# Substitutions in a minibinder against an oomycete thioredoxin-like protein

The starting design was a 75-residue minibinder with three helices, modelled against a thioredoxin-like fold domain-containing protein from Oomycota, where it lay mostly across surface loops. Every structure and every verdict on binding here came from computation, with no experiment behind it.

Target sequence, possibly one domain of the protein: MKWTSAIAGLTAATVHAQVPVPGKPPGFTYGKGLATAGVQLETYIDLLCPASKAAFSGLKKLSEHYEPDEFHLKFVLFPLPYHQHAFTAAESTFTITSALGEDSFPLWLETLYANQETYWNKQTKDLSAVQVTDQFYKLAKKTFPKLTKEDWEKGMTGFGGTDADSHARESWKYTCTRGVSGTPMYTLNGVPFDADSEWSFSDWKKVIDPLVKANESDDDDDDDDDDDDDDNGDNVTAVKHK

Starting binder: MPRRLTPAQIERIFARLRAEGNSDLAIRILIYYYTGGKPPDDPRFDPDDPPKFKSKKARKRFIKRNSPILDAILA

Predicted structure:
Amino acid sequence: MKWTSAIAGLTAATVHAQVPVPGKPPGFTYGKGLATAGVQLETYIDLLCPASKAAFSGLKKLSEHYEPDEFHLKFVLFPLPYHQHAFTAAESTFTITSALGEDSFPLWLETLYANQETYWNKQTKDLSAVQVTDQFYKLAKKTFPKLTKEDWEKGMTGFGGTDADSHARESWKYTCTRGVSGTPMYTLNGVPFDADSEWSFSDWKKVIDPLVKANESDDDDDDDDDDDDDDNGDNVTAVKHK
Amino acid sequence: MPRRLTPAQIERIFARLRAEGNSDLAIRILIYYYTGGKPPDDPRFDPDDPPKFKSKKARKRFIKRNSPILDAILA
Repeated sequence: MKWTSAIAGLTAATVHAQVPVPGKPPGFTYGKGLATAGVQLETYIDLLCPASKAAFSGLKKLSEHYEPDEFHLKFVLFPLPYHQHAFTAAESTFTITSALGEDSFPLWLETLYANQETYWNKQTKDLSAVQVTDQFYKLAKKTFPKLTKEDWEKGMTGFGGTDADSHARESWKYTCTRGVSGTPMYTLNGVPFDADSEWSFSDWKKVIDPLVKANESDDDDDDDDDDDDDDNGDNVTAVKHK
Repeated sequence: MPRRLTPAQIERIFARLRAEGNSDLAIRILIYYYTGGKPPDDPRFDPDDPPKFKSKKARKRFIKRNSPILDAILA
């Protein structure tokens, strides 16, 4: 039987389109790293994934250790289909950051990880989607008292049709195009990079330190000095007196 | 002398640097050092939590590299 759509006016109109090209790559910065930092670590996470949570402690320490121009950490949301409420968790993140700004992401990530078990399949198996969404709301409201129910409902309809749903889908589709098949997974300076979810801060430092050093300018090498308050001659002394 | 920033200048810096993918934390650190270590009178800044660097050398390098970025935004 040849595949000819005799109903081109009905089902042919549902032909899927190109993966949307966002205005910038999806993801949330965690920590003080600049977008222009010499080392860029992109971490693909599911907010309800225990392995993603286990990796977080070392990554947090990594982001705190380096200077803002040395290292940038970004989390990209990739809800896994076998975590029943992972997509709802991703939608909640876009709902909160749309209402309160992207600097709400670090606290929301930490809050979700601290309460992760509440939303696992076993703990929610007897709850409706509405009841689980309400549990997310109660946690979000406790975490961010300025979040209104109206702001929440703009993103958390339970049936999509919102900007938060669109951004969660874009984040997921973007991550699929990166060859990501599980969480946590990584790219380091745009290259897929294998790291165990149990990697410590020390394990990461062994990889990141050489990259940071490779990006240091020649001015750092030539300074001799004055003293420790004026390390590189003209460039340092060109900073105007306050 | 510390660089003073108007509220409009602060908003322009945030808008441009957010569009480039910077977190608000990173932007606050840039502004903090651009103003000579005297944060603006703005609720987004905590004067009791100044950014920390591993060394004076790291701080001076950061200021040297990044002050021109803010100069260009404000020009």

The binder's second helix laid Leu25, Ile29 and Leu30 against the target loop running from Gly31 to Leu34. Just before that helix, binder Gly21, Asn22 and Ser23 made hydrogen bonds to target Thr29, Ala35 and Gly31, respectively. Binder Phe53 and Phe62 met a second target loop around Pro68. Much of the rest was electrostatic: binder Lys54, Arg61 and Arg65 paired with the acidic patch at target Asp69 and Glu70, binder Arg28 with target Asp103, and binder Lys64 with Asp219, at the start of the target's aspartate-rich tail.

Each variant was made from, and compared with, the best design up to that point, called the reference.

## Ile13 to Val, Lys60 to Arg

Changing Ile13 to Val and Lys60 to Arg left the ranking about the same, and neither was kept. Position 13, in the first helix, had no lasting contact with either side chain. Arg60, in the third helix, formed new salt bridges to target Asp223 and Asp228, with no net benefit to the variant.

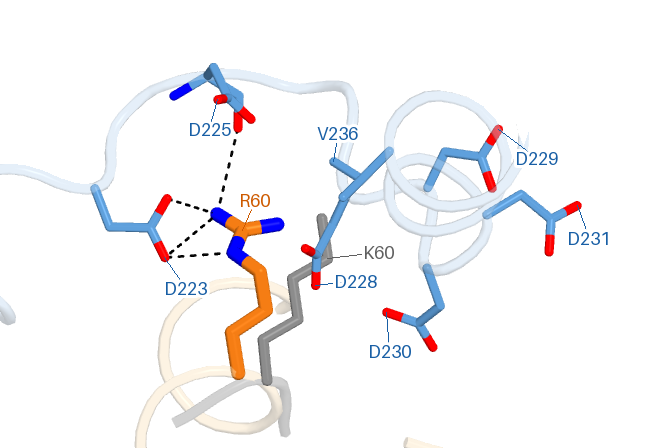
Lys60 to Arg, with the old side chain gray, the new one orange and target residues, including Asp223 and Asp228, blue. These views use one predicted model apiece and draw its polar contacts as dashes; the text counts only contacts that most of the models share.

## Arg28 to Met, Lys54 to Ile, Arg65 to Met

The variant with Arg28 to Met, Lys54 to Ile and Arg65 to Met ranked far lower. The original residues had formed salt bridges to target Asp103, Glu70 and Asp69, respectively. No reliable model of the new complex emerged, but placing hydrophobic side chains opposite those carboxylates plausibly left them unpaired. The share of each substitution was unknown.

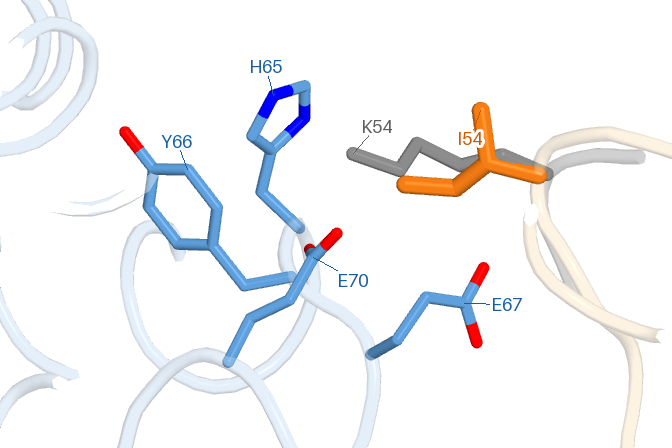
Lys54 to Ile beside target His65, Tyr66, Glu67 and Glu70.

## Ser23 to Ala, Lys57 to Leu

With Ser23 to Ala and Lys57 to Leu, predicted affinity was much lower. Binder Ser23 had hydrogen-bonded to the backbone of target Gly31, and binder Lys57 to that of target Asp220. Neither new side chain can donate such a bond, which may explain the drop, although the variant could not be placed securely enough to check.

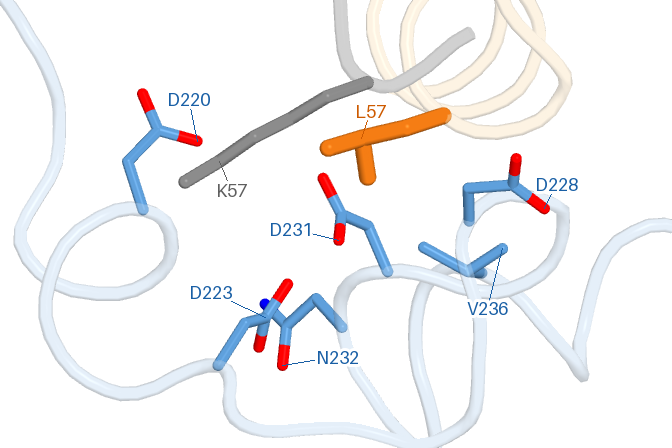
Lys57 to Leu, laid onto the reference pose, near target Asp220, Asp223 and Asp228.

## Leu25 to Arg, Lys60 to Arg

Leu25 to Arg combined with Lys60 to Arg ranked about level, so the starting design remained the reference. Arg25 still lay along target Gly31 and Lys32, as arginine's aliphatic stem allows, and added a salt bridge to target Glu64. Arg60 only grazed the tail. The binder shifted and lost the hydrogen bonds from its Gly21 and Ser23, so gains and losses may have cancelled.

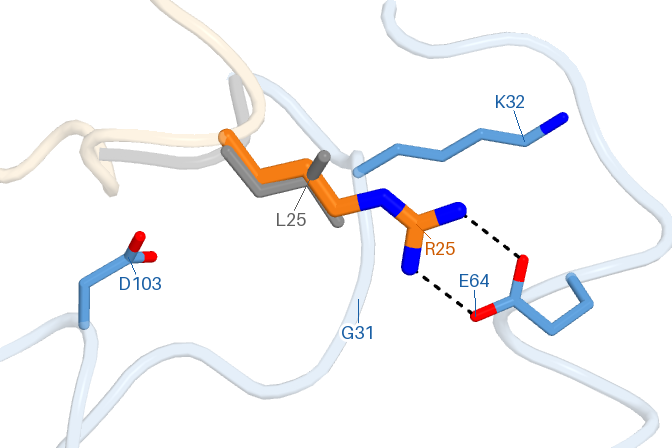
Leu25 to Arg with target Gly31, Lys32, Glu64 and Asp103.

## Thr35 to Gln, Lys64 to Arg

Thr35 to Gln with Lys64 to Arg outperformed the reference in silico, and both were carried forward. Position 35, in the second helix, had no persistent contact before or after. Arg64 traded the lysine's salt bridge with target Asp219 for one with Asp223, resting against that residue too. Elsewhere, binder Lys54 gained a hydrogen bond to target His65, while binder Arg28 lost its pairing with target Asp103. Arginine's longer reach may have helped, but the substitutions were not tested apart.

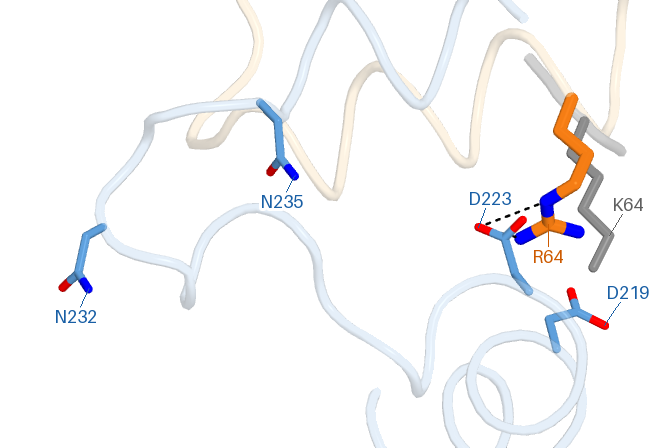
Lys64 to Arg near target Asp219 and Asp223.

## Leu25 to His, Ala26 to Leu, Lys60 to Tyr

Together, Leu25 to His, Ala26 to Leu and Lys60 to Tyr underperformed the new reference in silico by a wide margin. Binder Leu25 had covered target Gly31 and Lys32, binder Ala26 had just reached target Lys32, Gly33 and Leu34, and binder Lys60 had only brushed the tail. A leucine at 26 might crowd the target loop, and histidine at 25 is more polar than the leucine it replaced, but there was no trustworthy pose to confirm either effect.

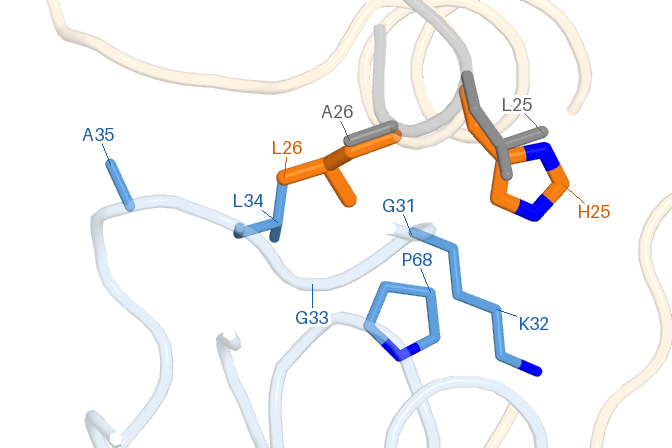
Leu25 to His and Ala26 to Leu, laid onto the reference pose, beside target Gly31 through Ala35 and Pro68.

## Glu20 to Leu, Ala26 to Met, Ala58 to Phe

Substituting Glu20 to Leu, Ala26 to Met and Ala58 to Phe gave a far lower predicted affinity. Glu20, at the end of the first helix, had only skimmed target Ala35, whereas Ala58, in the third, had sat against target Glu67. The binder's placement became uncertain, perhaps because both alanines occupied spaces too tight for their replacements.

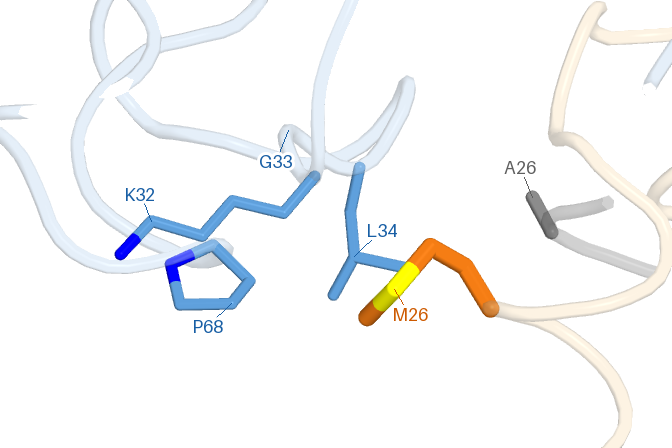
Ala26 to Met with target Lys32, Gly33, Leu34 and Pro68.

## Ala26 to Met, Phe53 to Ile

Ala26 to Met paired with Phe53 to Ile also ranked far lower, again without a dependable model. The ring of binder Phe53 had lain over target Glu67 and Pro68, and a branched isoleucine offers no such flat face to a proline. That loss, the added bulk at 26, or both could have been responsible.

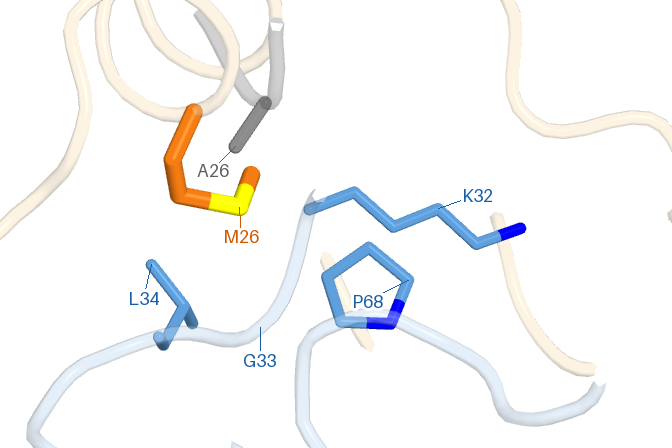
Ala26 to Met near target Pro68 and the stretch from Lys32 to Leu34.

## Glu20 to Tyr, Ala26 to Val

The variant carrying Glu20 to Tyr and Ala26 to Val ranked lower. Tyr20 stayed as marginal to target Ala35 as the glutamate had been. Val26 made fuller contact with target Lys32 and Leu34, but the binder moved: its Ile29 came away from target Lys32 and Pro68, and its Gly21 lost the bond to target Thr29, although its Arg28 regained target Asp103. Even a modestly larger residue at 26 seemed to prop the helix away from the loop.

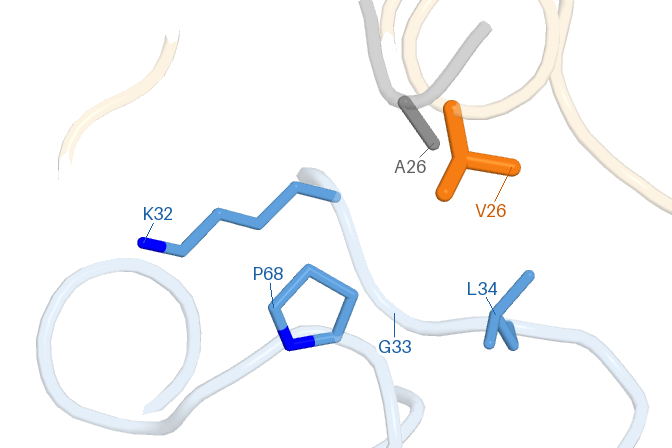
Ala26 to Val beside target Lys32, Gly33, Leu34 and Pro68.

## Ala26 to Leu, Arg64 to Lys

Ala26 to Leu with Arg64 to Lys heavily underperformed in silico, and no convincing pose was found. The reversion removed the arginine that had paired with target Asp223, but lysine there had been compatible with a defined pose in the starting design. Leu26 was therefore the likelier cause, in line with every other variant that enlarged this position.

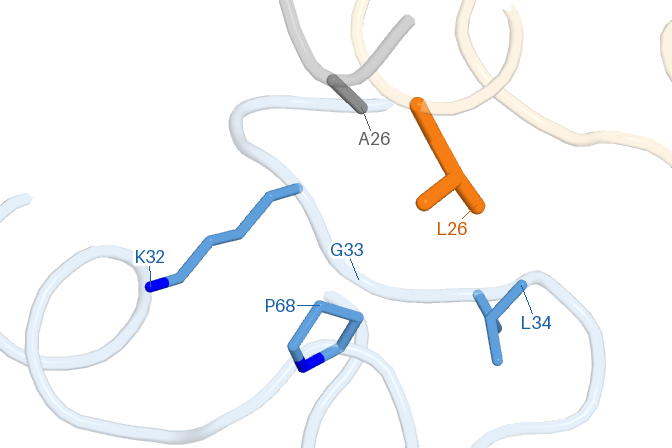
Ala26 to Leu with target Lys32, Gly33, Leu34 and Pro68.

## Asn22 to Tyr, Asp24 to Arg

After Asn22 to Tyr and Asp24 to Arg, predicted affinity was far lower. Binder Asp24 had sat close to target Asp103, so reversing its charge looked favorable on chemistry alone. Binder Asn22, however, had hydrogen-bonded to the backbone of target Ala35, a geometry that a bulky tyrosine would struggle to copy. With the complex poorly defined, any benefit or harm from Arg24 could not be separated out.

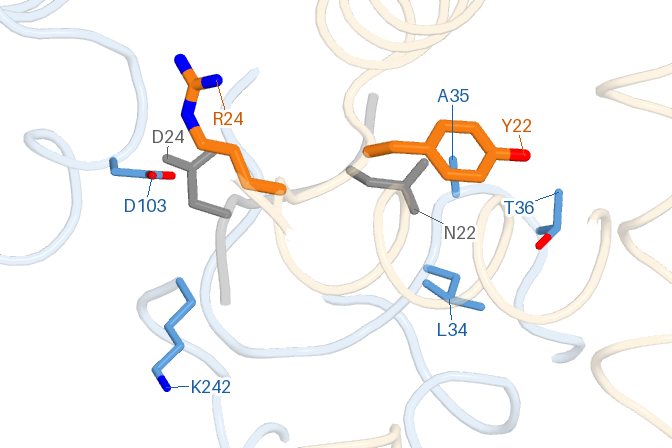
Asn22 to Tyr and Asp24 to Arg near target Leu34, Ala35, Thr36 and Asp103.

## Arg61 to His, Arg64 to Ser

Arg61 to His and Arg64 to Ser together ranked lower than the reference. Binder Arg61 had bridged target Asp69 and Glu70. In the shifted pose, the shorter, mostly neutral histidine hydrogen-bonded to target Asp220 and Asp223 instead, and Ser64 held no lasting contact. Binder Arg28 recovered its link to target Asp103, but this apparently did not make up for the third helix's lost salt bridges.

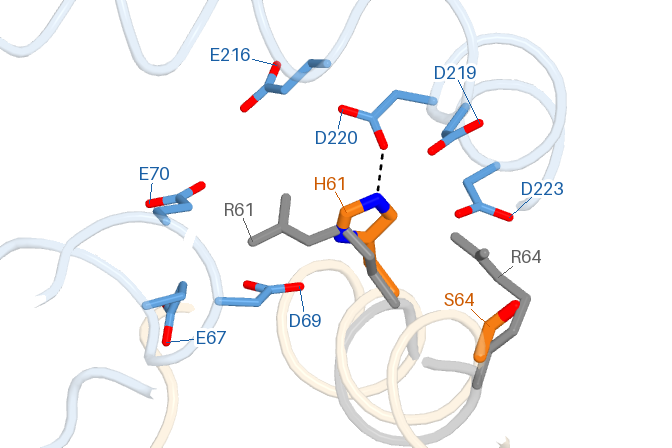
Arg61 to His and Arg64 to Ser with target Asp69, Glu70, Asp220 and Asp223.

## Ser55 to Thr, Lys56 to Glu

Ser55 to Thr with Lys56 to Glu ranked higher and became the reference. Position 55, just before the third helix, had no stable contact in either form, and position 56 merely exchanged a glancing contact with target Asp229 for one with Asn232. The pose shifted, but these contacts did not explain the gain. Glutamate often stabilizes the first turn of a helix, so an effect within the binder was possible.

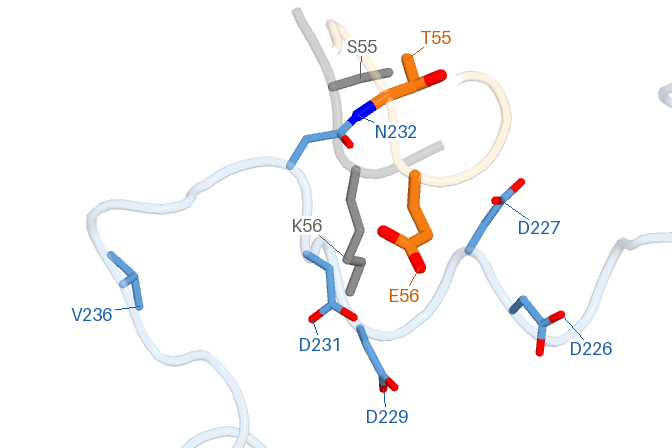
Lys56 to Glu and Ser55 to Thr near target tail residues including Asp229 and Asn232.

## Glu20 to Ile, Arg65 to Lys

For Glu20 to Ile with Arg65 to Lys, predicted affinity was lower. Ile20 remained at the fringe by target Ala35. Binder Arg65 had spanned target Asp69 and Asp219, whereas in the shifted complex the lysine kept only Asp219. A broad guanidinium group can serve both carboxylates more easily than a single amine, which suggested that charge alone was not enough here.

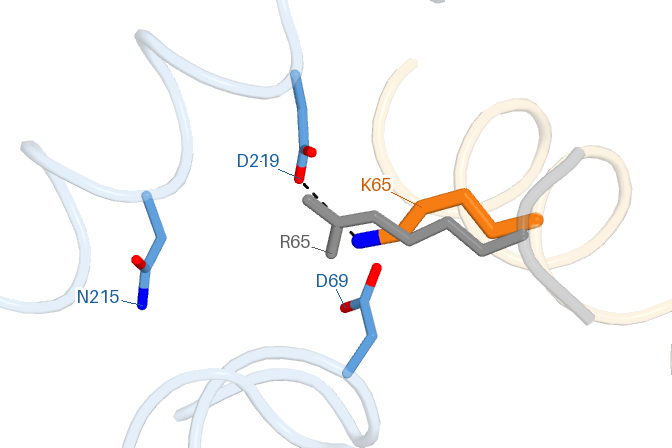
Arg65 to Lys with target Asp69, Asn215 and Asp219.

## Arg4 to Glu, Ile69 to Arg

Arg4 to Glu and Ile69 to Arg left predicted affinity essentially unchanged and were not retained. Neither binder position, one near the amino terminus and the other in the third helix, engaged the target steadily before or after, although the pose moved.

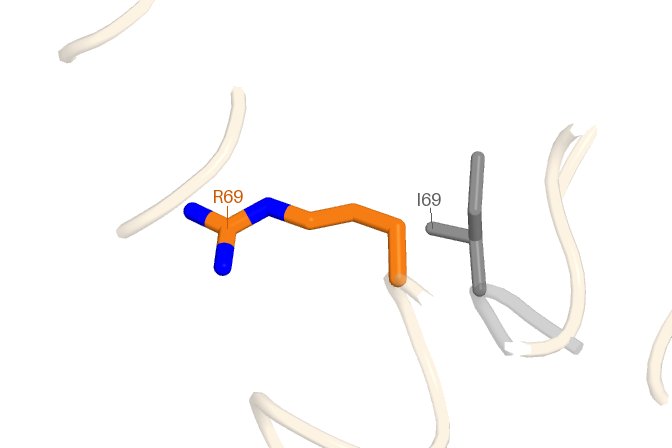
Binder Ile69 to Arg, with no target residue close enough to be drawn.

## Pro2 to Ala, Pro50 to Met, Ala72 to Glu

The combination of Pro2 to Ala, Pro50 to Met and Ala72 to Glu outperformed the reference in silico and was kept. None of these positions, the first two in loops and the last in the third helix, held a target contact before or after. Elsewhere, binder Ala26 settled against target Leu34 and binder Pro51 against target Lys32, while binder Gly21 and Ser23 lost their hydrogen bonds and binder Asp24 eased off target Asp103. Replacing Pro50 may have freed its neighbor to approach the target, but no variant isolated that substitution.

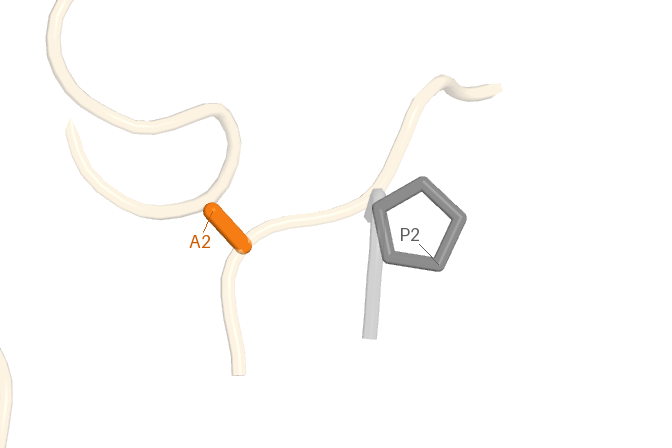
Pro2 to Ala, with the old binder laid onto the new pose and no target residue close enough to be drawn.

## The final design and what the target wants

That last variant was the best overall and ranked far higher than the starting design. It carried Pro2 to Ala, Thr35 to Gln, Pro50 to Met, Ser55 to Thr, Lys56 to Glu, Lys64 to Arg and Ala72 to Glu. Its interface was predicted with confidence, yet none of the substituted residues was among its principal contacts, so the gains may have been largely indirect.

Final binder: MARRLTPAQIERIFARLRAEGNSDLAIRILIYYYQGGKPPDDPRFDPDDMPKFKTEKARKRFIRRNSPILDEILA

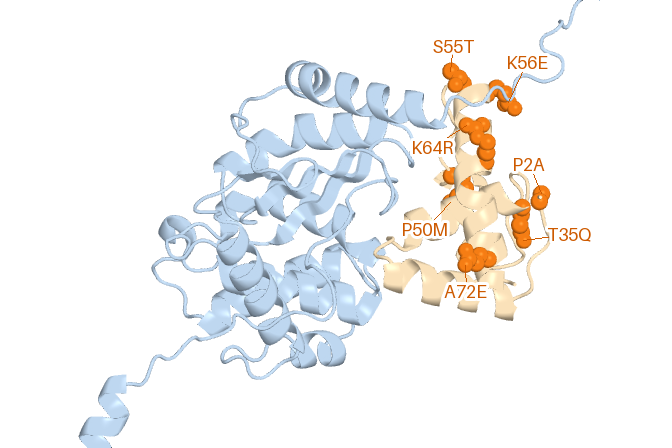
The whole final complex, with the target pale blue, the binder pale orange and the side chains that differ from the start as orange spheres.

The predictions favor a binder that fits closely against two target loops. At target Lys32 to Ala35, that means a hydrophobic face of binder Leu25, Ile29, Leu30 and Pro51, with a small alanine at 26 and compact polar residues at 22 and 23. At target His65 to Glu70, it means aromatic rings at binder 53 and 62 against target Pro68, alanine at binder 58, and binder Lys54 hydrogen-bonding to target His65 and Glu67. Arginines suit binder 61 and 65, where they link the acidic loop to target Glu216 and Asp219. Binder Arg28 pairs with target Asp103, though that bridge came and went without tracking the ranking.

The predictions disfavor bulk at binder 26 most consistently, and also variants that replace Asn22, Ser23, Phe53, Arg61 or Arg65, with the caution that each was changed alongside other residues. Extra salt bridges from binder 25 or 60 brought no net predicted gain. The favored approach is to preserve the central side chains and vary the positions around them.